User: The target is 6-phospho-beta-glucosidase from Bacillaceae. Where does the nanobody sit on it?

Target sequence: MEVDFMKKAYGILYEIENLLRYSIEDTMSKEYGNDWFLKAPLTMKYQLYKKSFSSFYYHELISLIKGYPCFTTKFNSSAIIQLQETIPIRNKIAHCKALTQEEYDKLEVAHYATKMSVLSEVIIKLKNKMVYI

Starting nanobody: QVQLQESGGGLVQAGGSLRLSCAASGSGFSLKVLGWYRQAPGKQREFVAISSRTYSTAAGSVKGRFTISRDNAKNTVYLQMNSLEPEDTAVYYCNVLEGFDIYWGQGTQVTVSA

This is the structural model for those sequences.
């Protein structure tokens, strides 16, 4: 078992979670305003949250993205499935258990999907000077 | 750092096939995750397929018609497109995640005529 393998896995998970938190804050505040954590569930007729957003676990971030229509243009169904597959992988990392190569590859796929969902149109315009056909 | 070169685009009649290639190169680069996206005129960029070392999948809209494969020795990923439809007409882009950055190819045009 290699420490470098698990260090990289943790780094990937760290970026995924923080990109999800950024995307939620940005998207939800644009859709529902600065008080979105209260107003969004009221608007959707969902149960009010019993804890702060900062206290959400990884799987709760994914559930939030899946539960609000404003994310459908950012996260396609494949990206949501790929993120959901990382929930048990995140739990293994959090409990200091080694990943298999297959689990690590799924984490890398979810990392890619998250970056493409959160930053893709801005990054594409700035880095690659996209041209319409 | 990472350079991508797409090839294999062109004009094809509906029902035909094309095989796209994306060759990745760069000092110290090892191909891990590569994606295919497409953009039709006036539409947003759309996910097509993704390949990792041991895992691959395609978007539902092209599942069963498009197959992704890779040659790790050549750092090249292929997109085999069968049963092409006019709706598949787009510029096809490959990209890779290297470290924490996404690198894009320049794109290859695929045109499917009725």
């Amino acid at each position: 078992m290699e420490v470098d393998f698990m260090k990289k896995a943790y780094g990937i998970l760290y970026e995924i979670e923080n990109l999800l938190r950024y995307s939620i804050e940005d998207t939800m505040s644009k859709e529902y305003g600065n008080d979105w954590f209260l107003k969004a569930p009221l608007t959707m007729k969902y149960q009010l949250y019993k804890k702060s957003f900062s206290s959400f676990y990884y799987h709760e971030l994914i559930s939030l993205i899946k539960g609000y229509p404003c994310f459908t243009t950012k996260f396609n169904s494949s990206a949501i499935i790929q993120l959901q597959e990382t929930i048990p992988i995140r739990n293994k990392i959090a409990h200091c258990k080694a990943l298999t190569q297959e689990e690590y590859d799924k984490l890398e796929v979810a990392h890619y999907a998250t970056k493409m969902s959160v930053l893709s149109e801005v990054i594409i315009k700035l880095k690659n000077k996209m041209v319409y056909i | 750092q990472v350079q991508l070169q797409e090839s294999g685009g062109g004009l094809v009649q509906a029902g035909g096939s094309l095989r796209l290639s994306c060759a990745a190169s760069g000092s110290g680069f090892s191909l891990k995750v590569l994606g295919w996206y497409r953009q039709a005129p006036g539409k947003q960029r759309e996910f097509v397929a993704i390949s990792s070392r041991t895992y691959s999948t395609a978007a539902g809209s092209v599942k069963g018609r498009f197959t992704i494969s890779r040659d790790n020795a050549k750092n090249t990923v292929y997109l085999q497109m069968n049963s092409l439809e006019p709706e598949d007409t787009a510029v096809y882009y490959c990209n890779v995640l290297e470290g924490f950055d996404i690198y894009w190819g320049q794109g290859t045009q695929v045109t499917v005529s009725a």

Model: It is modelled on a mostly helical surface, along the target helix carrying Asp105, Glu108, Val109, Tyr112, Lys115 and Met116. All structures and binding outcomes here come from computation rather than experiment. Residues are numbered sequentially along each chain, not by an antibody scheme.

User: What happens in the first trial, V33Y/T57H?

Model: Binder Val33 in CDR1 rests against target Glu108 and Tyr112, while Thr57 in CDR2 grazes target Gln82. The variant is far inferior by the score, so the starting design remains the parent sequence, the best so far. No reliable pose emerges. A tyrosine may crowd the helix, but the two replacements cannot be separated here.

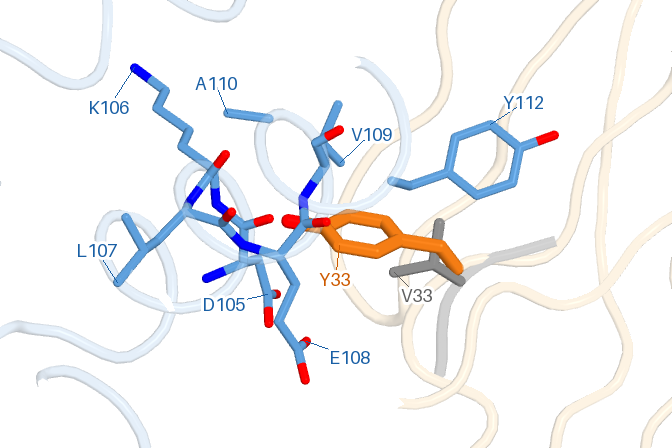
V33Y laid onto the earlier pose near target Glu108, Val109 and Tyr112, with the old side chain gray, the new one orange and target residues blue. The close-ups each come from a single predicted structure, whose polar contacts are dashed; the discussion ignores those that don't recur across predictions.

User: What about G35Y?

Model: Binder Gly35 in CDR1 just reaches target Tyr112. By the score, this replacement is far inferior. It cannot be placed with confidence, possibly because a ring needs more room than there is beside Tyr112.

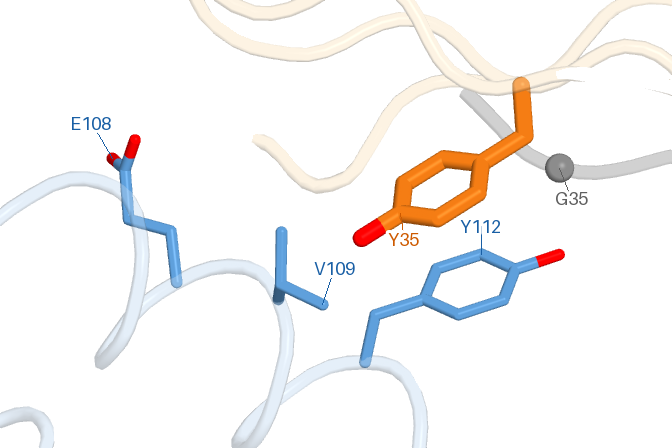
G35Y with target Glu108, Val109 and Tyr112.

User: And S56T/F100W?

Model: Binder Ser56 in CDR2 has no stable target contact. Phe100 in CDR3 lies against target Gly11, Glu15 and His111, with a backbone hydrogen bond to Lys115. The pair is superior by the score and becomes the parent sequence.

The pose shifts, and binder Trp100 meets target Glu15, Leu19, Lys115, Ile123, Leu126, Lys127 and Met130, hydrogen bonding to Tyr132. Binder Tyr55 gains target Asp105 and Lys106, while binder Thr56 stays unengaged. The broad indole plausibly suits this largely nonpolar patch, though this trial does not isolate it.

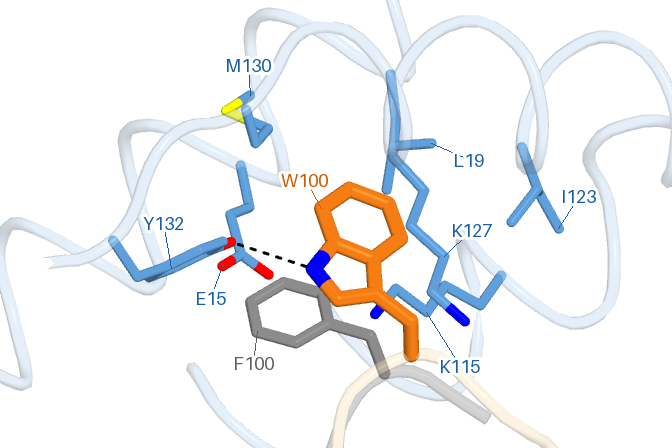
F100W, with the old binder laid onto the new pose, near target Leu19, Ile123, Met130 and Tyr132.

User: How does V33M/D101Q fare?

Model: Binder Val33 now touches target Glu108, Val109 and Tyr112, and Asp101 in CDR3 forms a salt bridge with target Lys127. The result is inferior by the score. Methionine keeps valine's partners, but glutamine has no lasting contact, and binder Lys32 leaves target Glu108. Losing the charge pair may matter, although either replacement could be responsible.

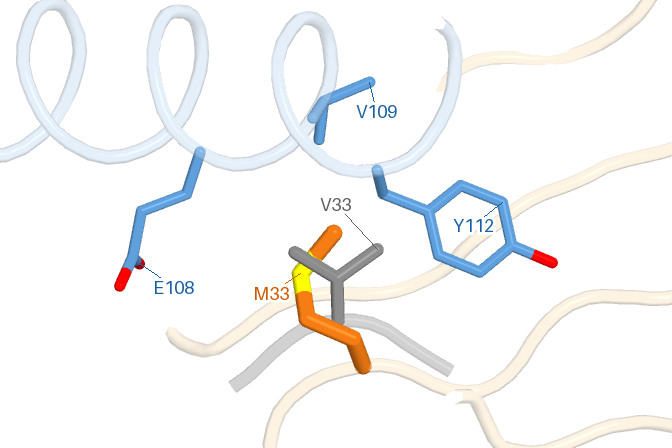
V33M with target Glu108, Val109 and Tyr112.

User: What does W100F do?

Model: It removes the binder's indole from the patch around target Leu19, Ile123 and Met130, keeping binder Thr56. This reversal proves inferior by the score. The pose shifts and phenylalanine returns to target Gly11, Glu15 and His111, which supports tryptophan as the source of the earlier gain.

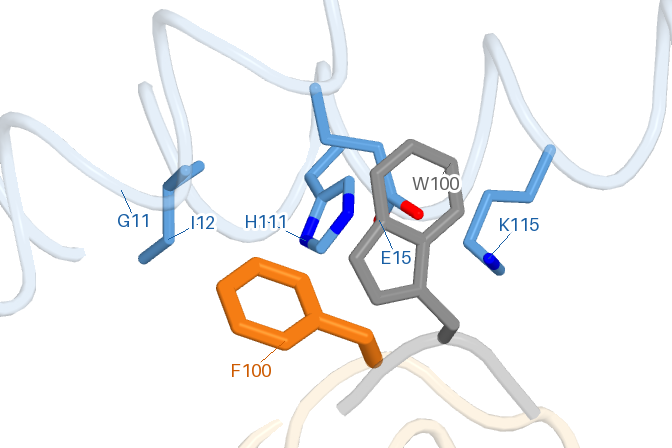
W100F, with the old binder laid onto the new pose, near target Gly11, Glu15 and His111.

User: And N95S?

Model: Binder Asn95 in CDR3 both leans on target Tyr112 and hydrogen bonds to it. Serine is far inferior by the score. It retains a hydrogen bond but loses the packing, and several contacts along the helix lapse too. Asparagine's extra reach therefore seems to matter.

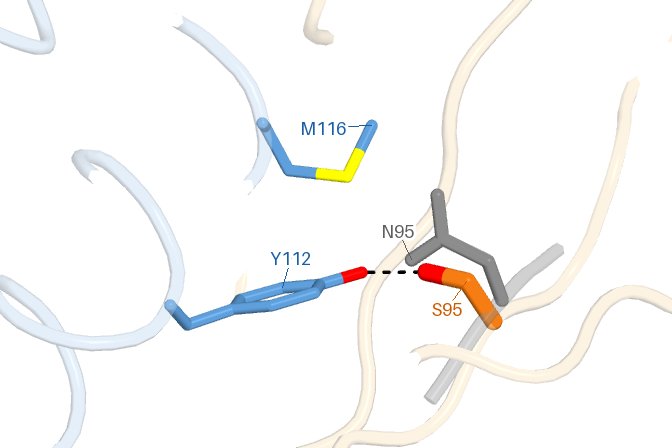
N95S with target Tyr112 and Met116.

User: What comes of G35R?

Model: Arginine replaces the binder glycine that skims target Tyr112. The variant is greatly inferior by the score. Its pose is uncertain, but a long, charged side chain probably cannot be accommodated so near the helix.

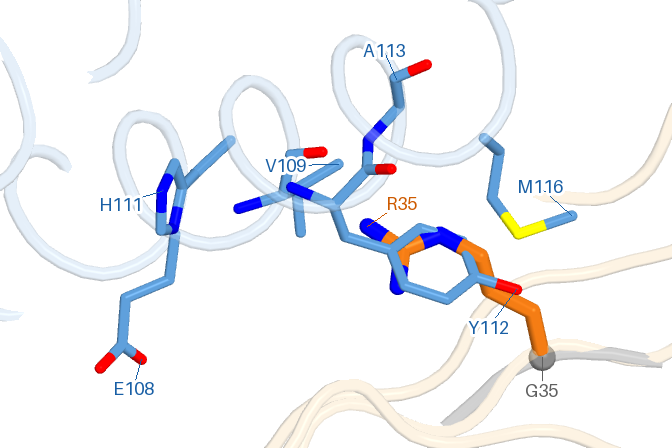
G35R laid onto the earlier pose near target Val109, Tyr112 and Met116.

User: How about W100Y?

Model: Binder Trp100 spans the patch from target Leu19 to Met130 and hydrogen bonds to Tyr132. By the score, tyrosine is far inferior. It settles against target Glu15 and His111, with a backbone hydrogen bond to Lys115. A single ring apparently fails to hold the indole's patch, though the contacts do not explain why tyrosine costs more than phenylalanine.

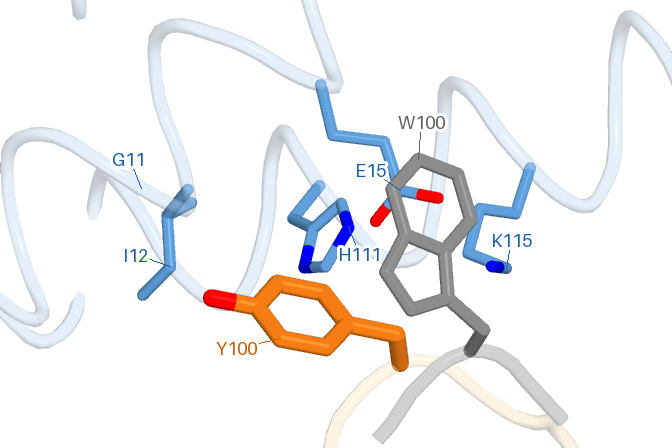
W100Y, with the old binder laid onto the new pose, near target Glu15, His111 and Lys115.

User: What about Y55K?

Model: Binder Tyr55 in CDR2 lies across target Asp105, Lys106 and Val109. The replacement is inferior by the score. Lysine only brushes target Glu85, the pose moves, and binder Thr54 loses its backbone hydrogen bond to target Asp105. A flexible chain likely supports this loop less well than a flat ring.

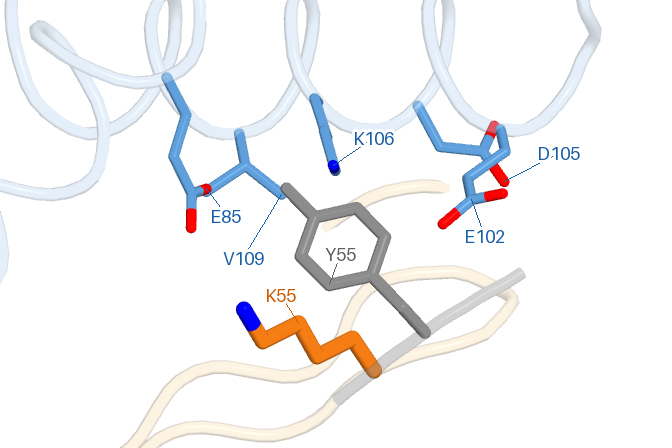
Y55K with target Glu85, Asp105, Lys106 and Val109.

User: And T57L?

Model: Binder Thr57 has only a glancing contact with target Gln82. The score is essentially unchanged, and the parent sequence stays. Leucine packs against Gln82, but a nonpolar contact with this polar residue seems to add little.

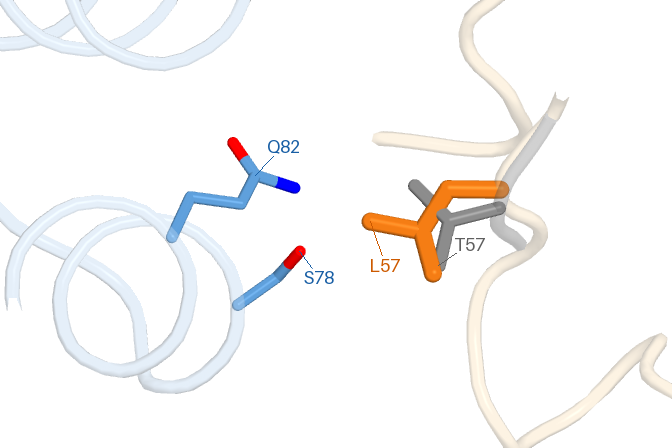
T57L with target Ser78 and Gln82.

User: What happens with L97F?

Model: Binder Leu97 in CDR3 contacts target His111, Tyr112 and Lys115. Phenylalanine is superior by the score and joins the parent sequence. It trades His111 for target Met116, while binder Tyr55 gains a hydrogen bond to target Glu85 and leaves Asp105. The ring probably covers the helix's nonpolar surface more fully.

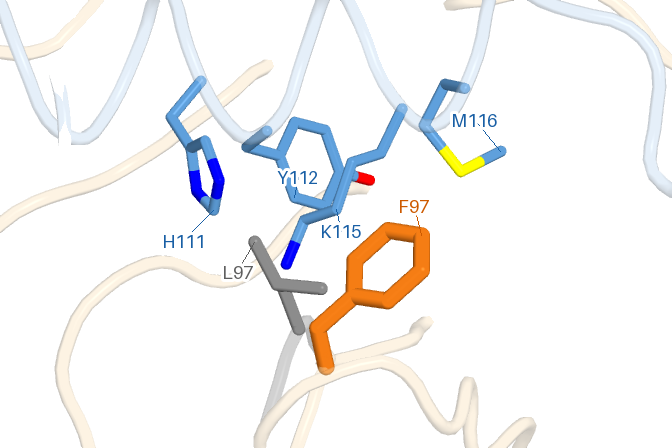
L97F with target His111, Tyr112, Lys115 and Met116.

User: How does S52A compare?

Model: Binder Ser52 in CDR2 sits against target Asp105. Alanine scores about level and is not kept. It preserves that contact, suggesting the hydroxyl is dispensable. Elsewhere, binder Tyr55 regains target Asp105, while binder Arg53 loses its salt bridge to target Glu108.

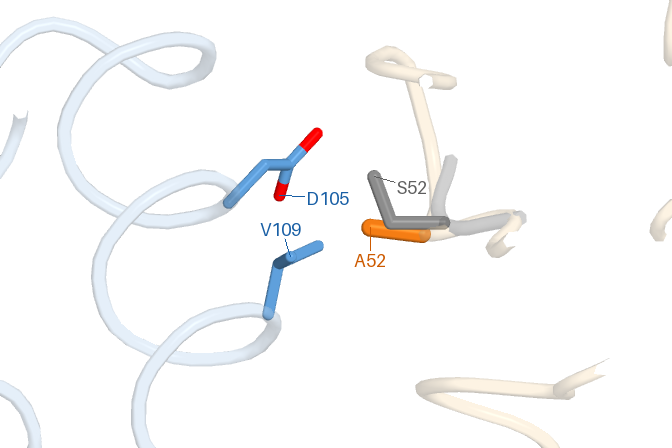
S52A with target Asp105 and Val109.

User: And G35A?

Model: Binder Gly35 lies at the edge of contact with target Tyr112. The score hardly moves, so glycine stays. Alanine packs against Tyr112, and the bridge from binder Arg53 to target Glu108 is lost. A methyl group appears to fit without net benefit.

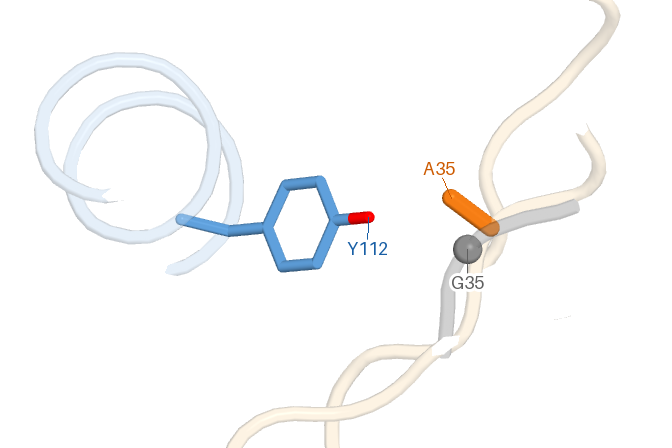
G35A with target Tyr112.

User: What about G35D?

Model: The same binder glycine beside target Tyr112 becomes aspartate. This variant is far inferior by the score. Aspartate presses against Tyr112, while binder Asn95 exchanges its packing on that residue for a backbone hydrogen bond. Burying a charge and disturbing Asn95 are both plausible costs.

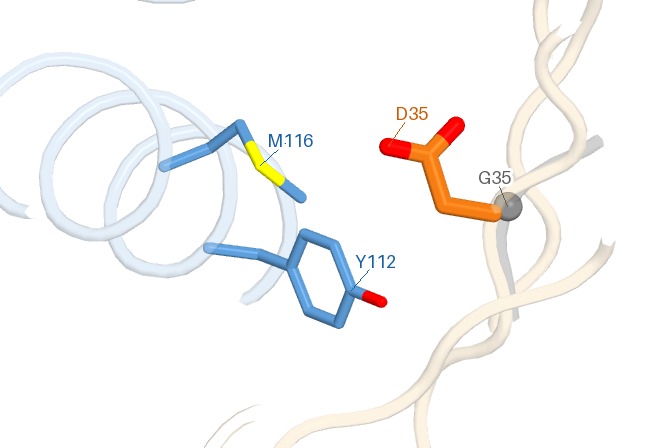
G35D with target Tyr112 and Met116.

User: What does W100A do?

Model: Binder Trp100 currently touches target Glu15, Leu19, Lys115, Ile123, Lys127 and Met130. Alanine comes out inferior by the score. It merely grazes target Leu119, presumably being too short to cover the patch.

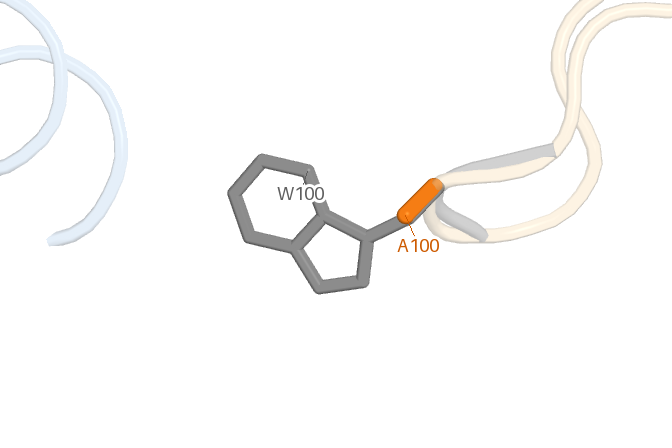
W100A, with the old binder laid onto the new pose and no target residue close enough to draw.

User: And T57H/A58Q?

Model: In the binder's CDR2, Thr57 lightly touches target Gln82, as Ala58 does target Ser78. The pair roughly ties with the parent sequence and is not adopted. Histidine hydrogen bonds to Ser78 and packs against target Ser78, Ile81 and Gln82, while glutamine remains marginal. Loss of binder Arg53's bridge to target Glu108 may offset any gain. Histidine's tolerance here hints that V33Y drove the first trial's drop.

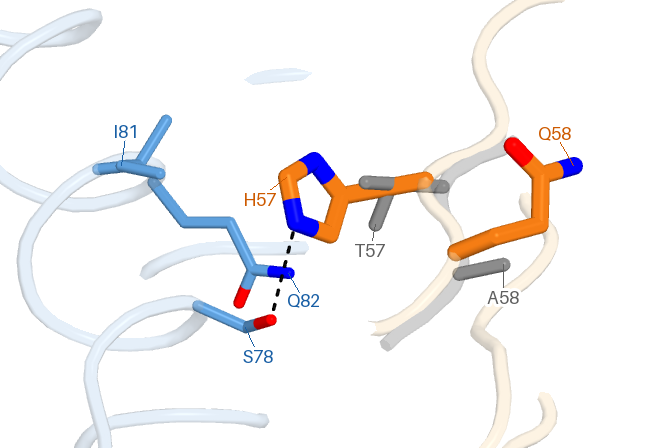
T57H/A58Q with target Ser78, Ile81 and Gln82.

User: How does F97W fare?

Model: Binder Phe97 rests on target Tyr112, Lys115 and Met116. By the score, tryptophan is superior, and it enters the parent sequence. It keeps those partners and adds target Ile123, so the larger ring likely buries more nonpolar surface.

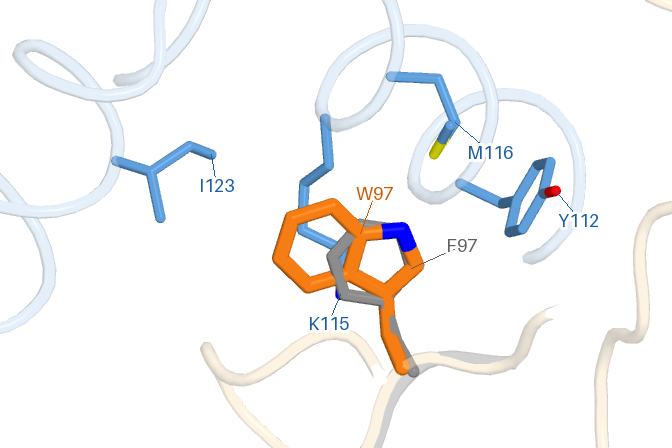
F97W with target Tyr112, Lys115, Met116 and Ile123.

User: What about V33T?

Model: Binder Val33 nestles against target Glu108, Val109 and Tyr112. Threonine is inferior by the score. It keeps only Tyr112, and binder Lys32 loses target Glu108, although binder Tyr37 gains target Tyr112. Since threonine and valine are similar in shape, swapping a methyl for a hydroxyl probably makes this spot too polar.

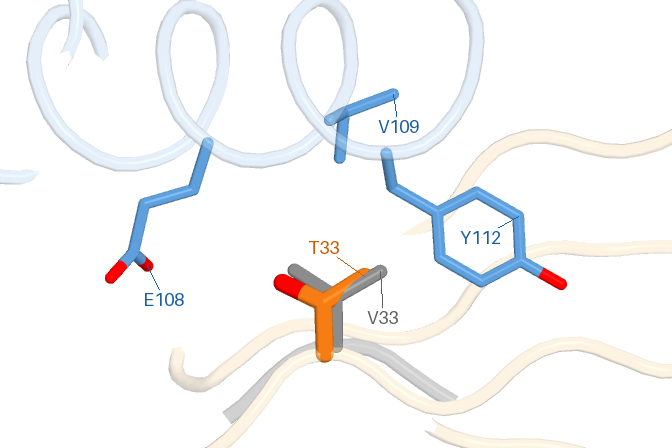
V33T with target Glu108, Val109 and Tyr112.

User: Which design is best overall?

Model: The one carrying S56T/L97W/F100W is far superior to the start by the score, and its interface is confidently predicted.

Final nanobody: QVQLQESGGGLVQAGGSLRLSCAASGSGFSLKVLGWYRQAPGKQREFVAISSRTYTTAAGSVKGRFTISRDNAKNTVYLQMNSLEPEDTAVYYCNVWEGWDIYWGQGTQVTVSA

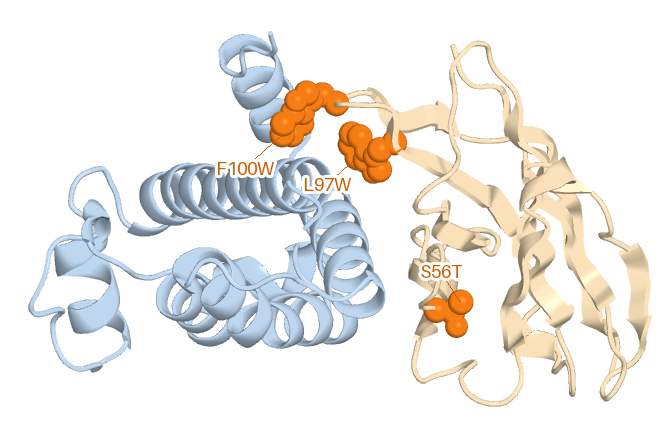
The whole final complex, with the target pale blue, the binder pale orange and side chains that differ from the start as orange spheres.

User: What does this target want from a binder?

Model: The predictions favor large aromatic side chains in CDR3: Trp97 over target Tyr112, Lys115, Met116 and Ile123, and Trp100 on the patch around target Leu19, Ile123 and Met130. They also favor keeping the binder's nonpolar Val33 and aromatic Tyr55 against the helix, and its Asn95 packing and hydrogen bonding with target Tyr112. Binder Asp101's salt bridge to target Lys127 may help, though no trial isolates it.

The replacements tried at binder positions 52, 57 and 58 bring no predicted gain, even when they add contacts. The predictions disfavor smaller residues at binder position 100, serine at 95, lysine at 55 and threonine at 33. At binder position 35, they favor glycine or alanine over bulky or charged side chains.